# Reshaping a minibinder against a YqaJ domain protein

Our target was a YqaJ viral recombinase domain-containing protein from Euteleosteomorpha: MKNVNYSRCGLVIHPDVPWLGASPDGLIYDPMECPPFGLVEIKCPNVKNDVDCKYLQMQHGTATLQRRHAYYWQVQGQLLITGLQWCDFVVCAQEDVLVQRLHLDPEVTGVIREKADYYYYYVNIYMQNYLSLKPQH

We began with this 90-residue minibinder: MELIIRFKPKRDRAHLSPWDRKIFVLGLLAILVARRTGSDEVTLTVDGVTVSVSATDDDDDDRFEVTVTVEDEDGNETTYELTVEITPRA

A model of the two together, with the target as the first chain:
Amino acid sequence: MKNVNYSRCGLVIHPDVPWLGASPDGLIYDPMECPPFGLVEIKCPNVKNDVDCKYLQMQHGTATLQRRHAYYWQVQGQLLITGLQWCDFVVCAQEDVLVQRLHLDPEVTGVIREKADYYYYYVNIYMQNYLSLKPQH
Amino acid sequence: MELIIRFKPKRDRAHLSPWDRKIFVLGLLAILVARRTGSDEVTLTVDGVTVSVSATDDDDDDRFEVTVTVEDEDGNETTYELTVEITPRA
Repeated sequence: MKNVNYSRCGLVIHPDVPWLGASPDGLIYDPMECPPFGLVEIKCPNVKNDVDCKYLQMQHGTATLQRRHAYYWQVQGQLLITGLQWCDFVVCAQEDVLVQRLHLDPEVTGVIREKADYYYYYVNIYMQNYLSLKPQH
Repeated sequence: MELIIRFKPKRDRAHLSPWDRKIFVLGLLAILVARRTGSDEVTLTVDGVTVSVSATDDDDDDRFEVTVTVEDEDGNETTYELTVEITPRA
């Protein structure tokens, strides 16, 4: 029996903040999560191994996405926009592939939401005021 | 706590295209999820390309082998073999 766990995503518009969009690499289903749908974000740096990747840091013998890096904030912004709770952040190096499941970070998404609310009602350039998020388009 | 999962090809291979690399990742994520529910096979379609992933039925949940078969729109098949190693985050 076939089991399809991936669906390619186009532009996703948050229902309460329609000028805020996200374009994750896709959706993935994991029945062990609540909610069971999450995002997937794939980075393919031109490095031999994950340990050579500049936005990862070594902790306890493993590489993890730096919380201060723009990619971490990009993932958190995508979770906020979609309303989902987790994202598989994938680093596909030449010799290995690292998967780190990231969950919604209330501290970071709180900051993102605060900036969006500040500009929501006063200016039609809210997208431009998301400077803490890396633009996708 | 978060899990860190690493996939290594079993054989020396020619460089994968960016598209083929993403196909590997998607298939690998799908089989990881499927195995958590007791399935060793998964099939998905990405832009008209069929990706079939199967894992060896192995007693070792932290290290097993995976075969990924990609069939493009023209019916051409390419097969990739990888070893999966799972390292729990300390």

The site on the target combined strands bearing hydrophobic residues, such as Ile42, Val90 and Val99, with loops bearing polar ones, such as Arg8, Asp30 and Gln94. Every structure and binding outcome here was predicted by computer; nothing was measured.

## 1. Positions 8, 21, 34 and 42

The starting binder could not be placed reliably on the target, so its contacts were unknown. This variant put arginine in place of Lys8, methionine in place of Arg21, proline in place of Ala34 and threonine in place of Val42.

Computed binding went down, and placement stayed uncertain. Proline may have disturbed the binder's first helix.

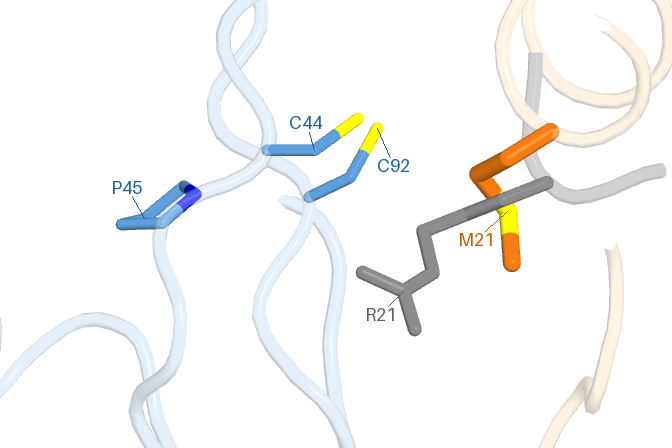
Methionine (orange) in place of binder Arg21 (gray), with target Cys44, Pro45 and Cys92 (blue). In every panel, a dashed line is a polar contact in that particular model; the text counts only contacts that most of the models share.

## 2. Positions 2, 7, 21 and 36

Back at the start, the binder received phenylalanine in place of Glu2, valine in place of Phe7, methionine in place of Arg21 and aspartate in place of Arg36.

The set was predicted to destabilize the complex, with no dependable contacts to explain why.

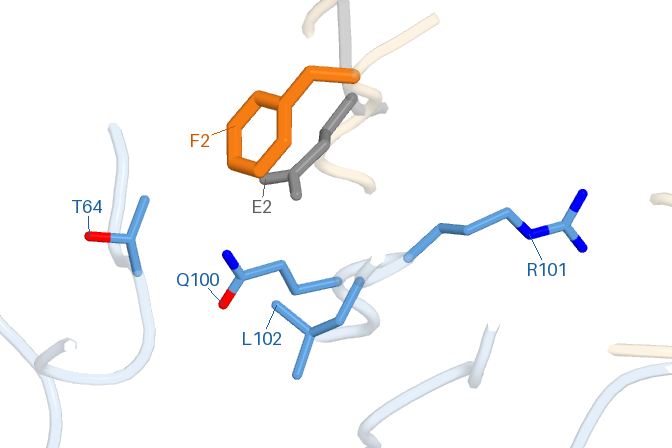
Phenylalanine in place of binder Glu2, with target Gln100, Arg101 and Leu102.

## 3. Positions 4, 21, 46 and 89

Next came lysine in place of Ile4, leucine in place of Arg21, alanine in place of Val46 and lysine in place of Arg89.

Computed binding fell below the start, and the binder's position remained unresolved.

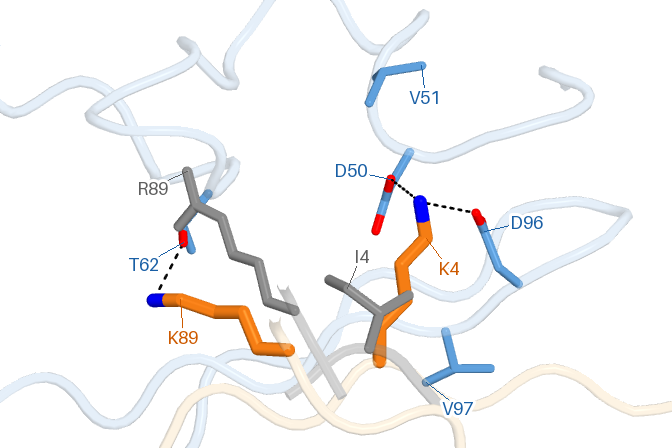
Lysines in place of binder Ile4 and Arg89, old binder overlaid on the new pose, with target Asp50, Thr62 and Val97.

## 4. Positions 4, 22, 34 and 47

This variant carried glutamine in place of both Ile4 and Asp47, aspartate in place of Lys22 and histidine in place of Ala34.

The predicted complex was less stable, and too uncertain to interpret.

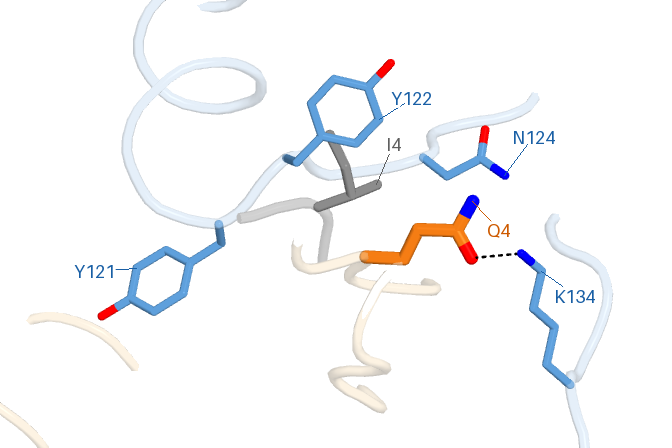
Glutamine in place of binder Ile4, old binder overlaid on the new pose, with target Tyr121 and Tyr122.

## 5. Position 25

A lone helix mutation put methionine in place of Val25.

Computed binding dropped, again without a trustworthy pose, so we kept the starting sequence.

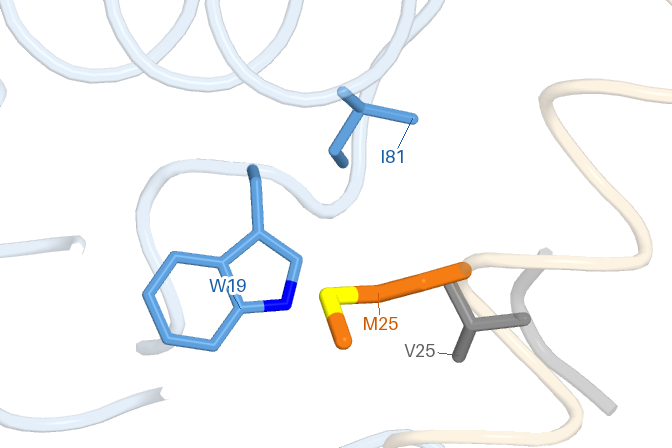
Methionine in place of binder Val25, old binder overlaid on the new pose, with target Trp19 and Ile81.

## 6. Positions 8 and 26

Here the first strand took arginine in place of Lys8, and the helix phenylalanine in place of Leu26.

Computed binding went up, making this the best design so far, and a credible pose emerged. Binder Phe26 lay against target Tyr6 and Ile42, while binder Arg8 found no consistent partner. The aromatic ring plausibly suited that hydrophobic patch, though it was never tested alone.

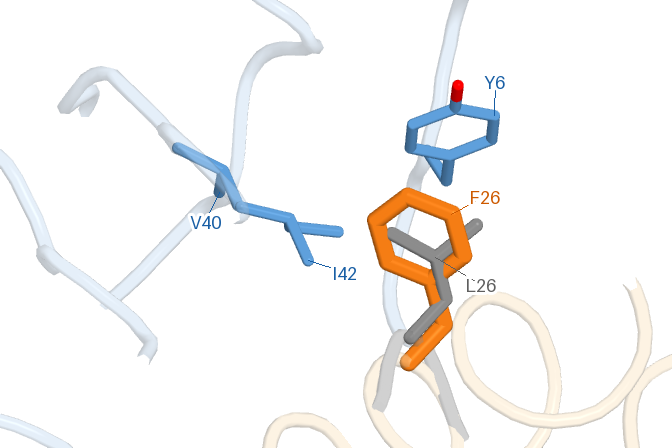
Phenylalanine in place of binder Leu26, with target Tyr6, Val40 and Ile42.

## 7. Position 13

Now consider leucine in place of Arg13, a loop residue that hydrogen-bonded to the backbone of target Gln94.

Computed binding rose sharply, and the mutation was kept. Leu13 bonded to target Gln94 backbone to backbone. Binder Phe7, Ala14 and Trp19 gained contacts with target Val99, Gln94 and Arg8 respectively, while binder Ile4 left target Thr64 and binder Arg21 left target Gln94. Leucine may have let the loop settle differently, reseating the wider interface.

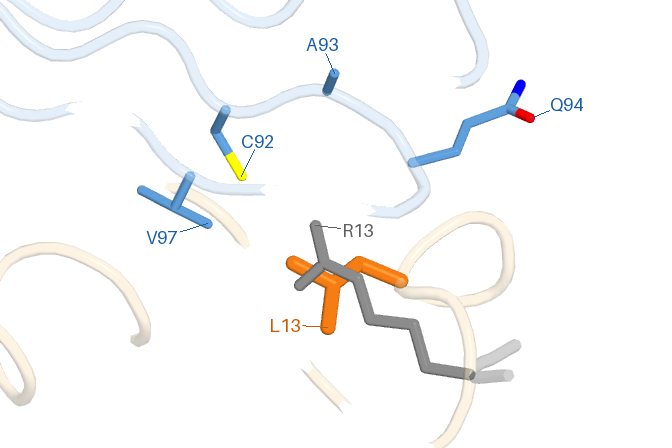
Leucine in place of binder Arg13, old binder overlaid on the new pose, with target Ala93, Gln94 and Val97.

## 8. Positions 6 and 13

This variant put aspartate in place of Arg6, which grazed target Ala63, Val97 and Leu98, and phenylalanine in place of Leu13, the partner of target Gln94.

The pair was predicted to destabilize the complex severely, and the defined pose vanished. Either the reversed charge or the bulkier loop residue could have been responsible.

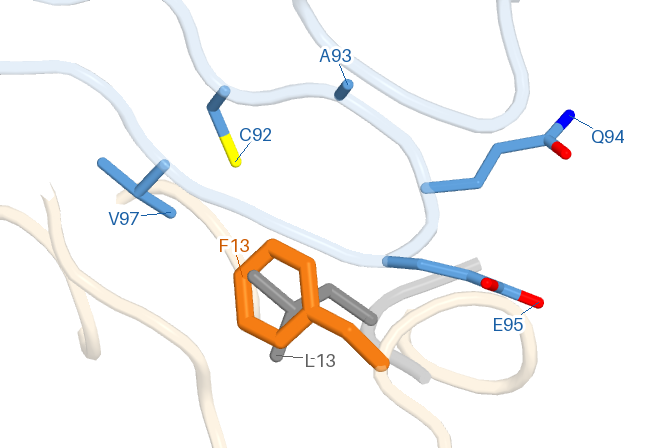
Phenylalanine in place of binder Leu13, with target Gln94, Glu95 and Val97.

## 9. Positions 6 and 37

Tyrosine went in place of the lightly engaged Arg6, and phenylalanine in place of Thr37, which touched target Pro31 and made a backbone hydrogen bond to target Lys2.

Computed binding declined. Tyr6 hydrogen-bonded to the backbone of target Ala63 and met target Leu98; Phe37 retained only the proline contact. Perhaps the lost bond outweighed the additions, or arginine's charge mattered.

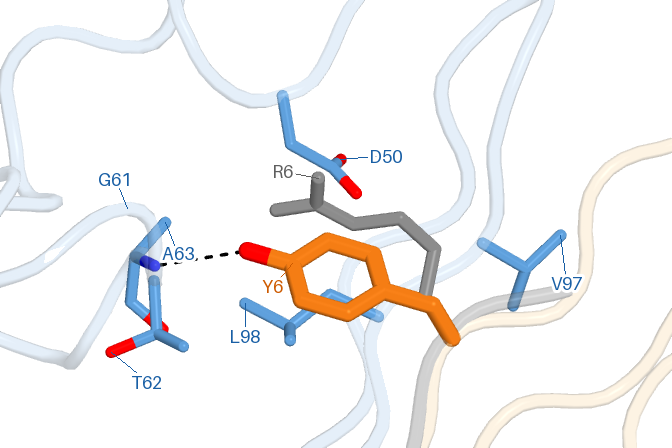
Tyrosine in place of binder Arg6, with target Ala63 and Leu98.

## 10. Positions 2, 3, 7 and 36

Leucine went in place of Glu2, which hydrogen-bonded to target Gln100, and methionine in place of Leu3, whose backbone paired with target Arg101. Alongside came leucine in place of Phe7, which covered target Val97 and Val99, and glutamate in place of Arg36, which formed a salt bridge with target Asp30.

Computed binding plunged. The bonds at binder positions 2 and 3 disappeared, Leu7 no longer reached target Val99, and Glu36 lost the salt bridge. Binder Pro9 and Leu28 also lost contacts. Frayed strand pairing and an acid near an acid probably both contributed.

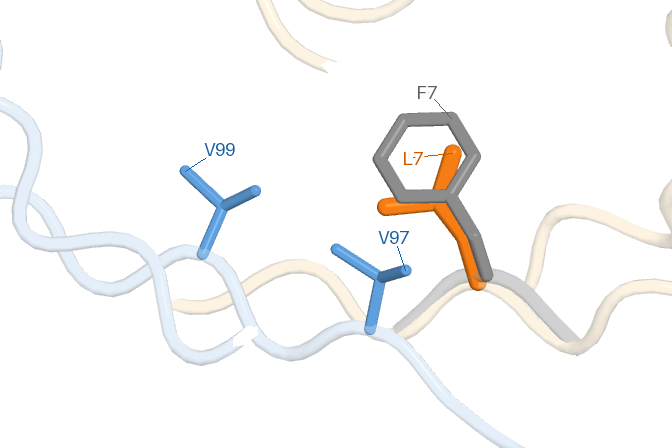
Leucine in place of binder Phe7, with target Val97 and Val99.

## 11. Positions 22 and 33

The helix received methionine in place of Lys22, which touched target Ile42 and formed a salt bridge with target Asp25, and tyrosine in place of Val33, which rested on target Asp30.

The predicted complex was far less stable. Tyr33 kept its contact, but neutral Met22 merely brushed target Ile42. Among other shifts, binder Asp47 lost its salt bridge to target Arg8. Lost charge pairing was a likely cause, though tyrosine's bulk could not be excluded.

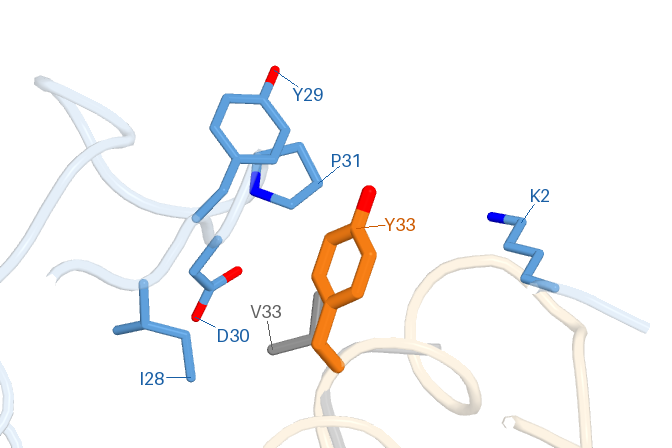
Tyrosine in place of binder Val33, with target Ile28, Asp30 and Pro31.

## 12. Positions 1 and 5

Serine went in place of Met1, which had no lasting target contact, and valine in place of Ile5, whose backbone paired with target Val99.

These mutations were predicted to stabilize the complex, giving a new best design so far. Ser1 stayed free and Val5 kept the pairing, so the contacts left the gain unexplained.

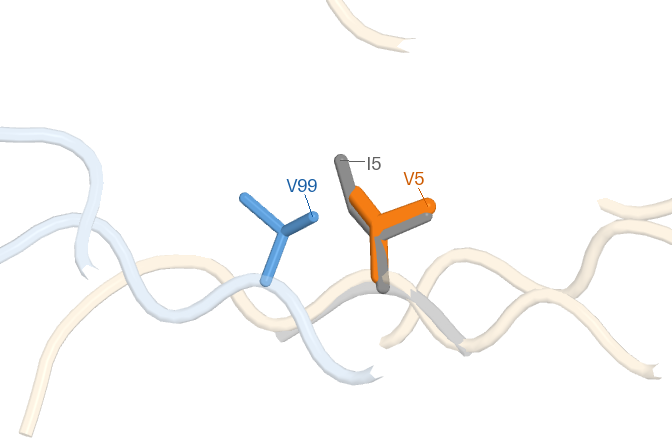
Valine in place of binder Ile5, with target Val99.

## 13. Positions 2 and 28

Next came tryptophan in place of Glu2, by then resting on target Leu102, and histidine in place of Leu28, which contacted target Val97.

Computed binding fell steeply, and no reliable pose remained. Polar histidine may have suited the valine poorly, or tryptophan may have crowded the neighboring strand.

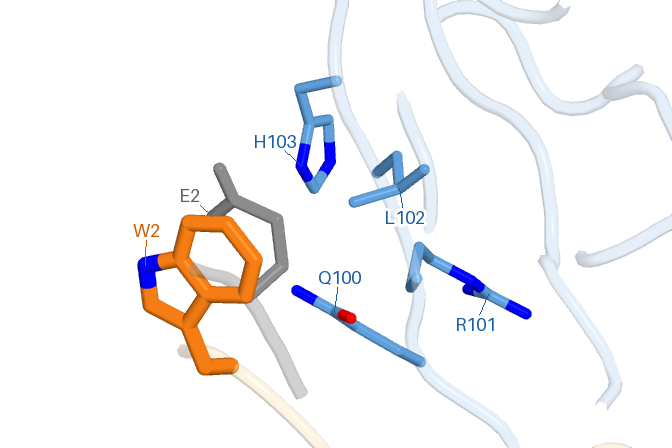
Tryptophan in place of binder Glu2, with target Gln100 through His103.

## 14. Positions 6 and 36

Tyrosine went in place of both Arg6, which skimmed the target around Thr62, and Arg36, which paired with target Asp30 and touched target Met32.

Computed binding went down. Tyr6 again engaged target Ala63 and Leu98, while Tyr36 kept only the methionine contact. Losing the salt bridge may have cost more than was saved by removing a positive charge near target Arg101.

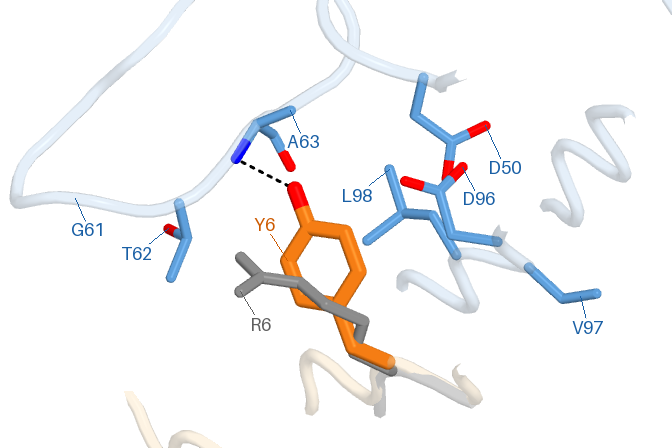
Tyrosine in place of binder Arg6, with target Thr62, Ala63 and Leu98.

## 15. Position 43

On the second strand, glutamate went in place of Thr43, which had no regular target partner.

Computed binding was essentially unchanged, and the mutation was not kept. Glu43 also stayed clear of the target. Binder Asp47 lost its salt bridge to target Arg8, suggesting that this pair contributed little.

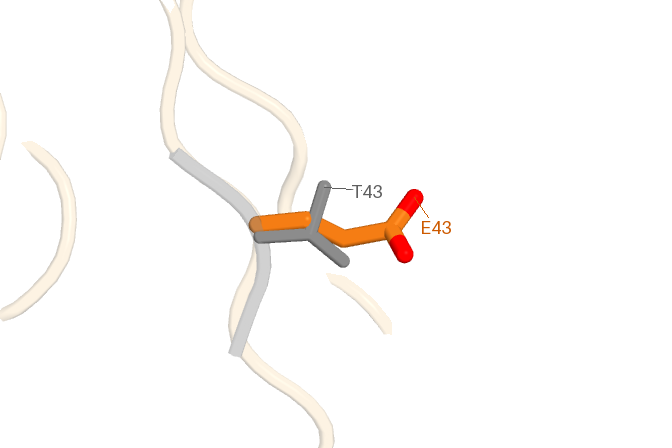
Glutamate in place of binder Thr43, with no target residue near enough to draw.

## 16. Positions 4, 12, 21 and 87

Leucine went in place of Ile4, which touched target Thr62, and serine in place of Asp12, which touched target Gln94. With them came lysine in place of Arg21, which lay against target Cys44 and Cys92, and isoleucine in place of the unengaged Thr87.

Computed binding rose, and all four were kept. Leu4 spanned target Thr62, Leu98 and Gln100, and Ile87 joined it on the threonine. Lys21 retained both cysteine contacts, while Ser12 loosened. Broader nonpolar packing was a plausible reason, although no mutation was isolated.

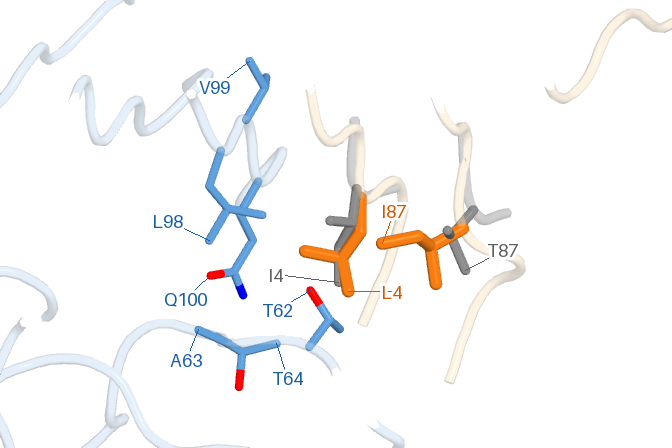
Leucine in place of binder Ile4 and isoleucine in place of Thr87, with target Thr62, Leu98 and Gln100.

## What the target wanted

That variant was the best overall, with computed binding far above the start: SELLVRFRPKRSLAHLSPWDKKIFVFGLLAILVARRTGSDEVTLTVDGVTVSVSATDDDDDDRFEVTVTVEDEDGNETTYELTVEIIPRA

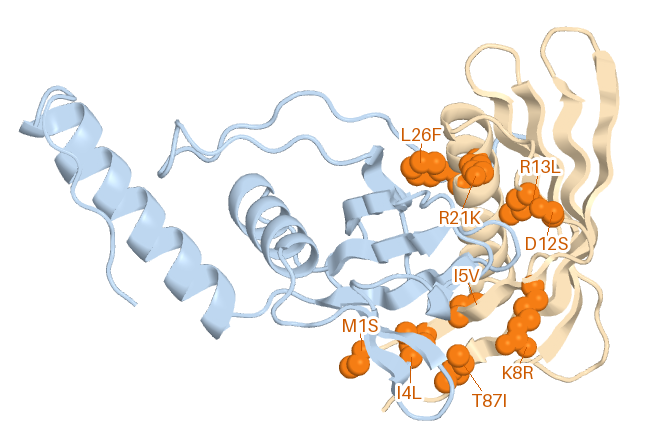
The final complex, with the target pale blue, the binder pale orange and side chains differing from the start as orange spheres.

The predictions favored a binder strand pairing through its backbone at Leu3, Val5 and Phe7 with target Arg101, Val99 and Val97, with leucine at binder position 4 and an aromatic ring at 7. In the following loop, leucine at 13 gave the clearest single gain.

They also favored a hydrophobic helix face, with binder Val25, Phe26, Leu28 and Leu29 covering the target patch around Ile42, Val90 and Val97. Flanking it, positive side chains at binder positions 22 and 36 met target Asp25 and Asp30.

Variants that removed those charges, shrank Phe7, made position 28 polar, or replaced Arg6 or Leu13 all lost computed binding. Those mutations always came with others, so treat them as things to avoid rather than proven causes.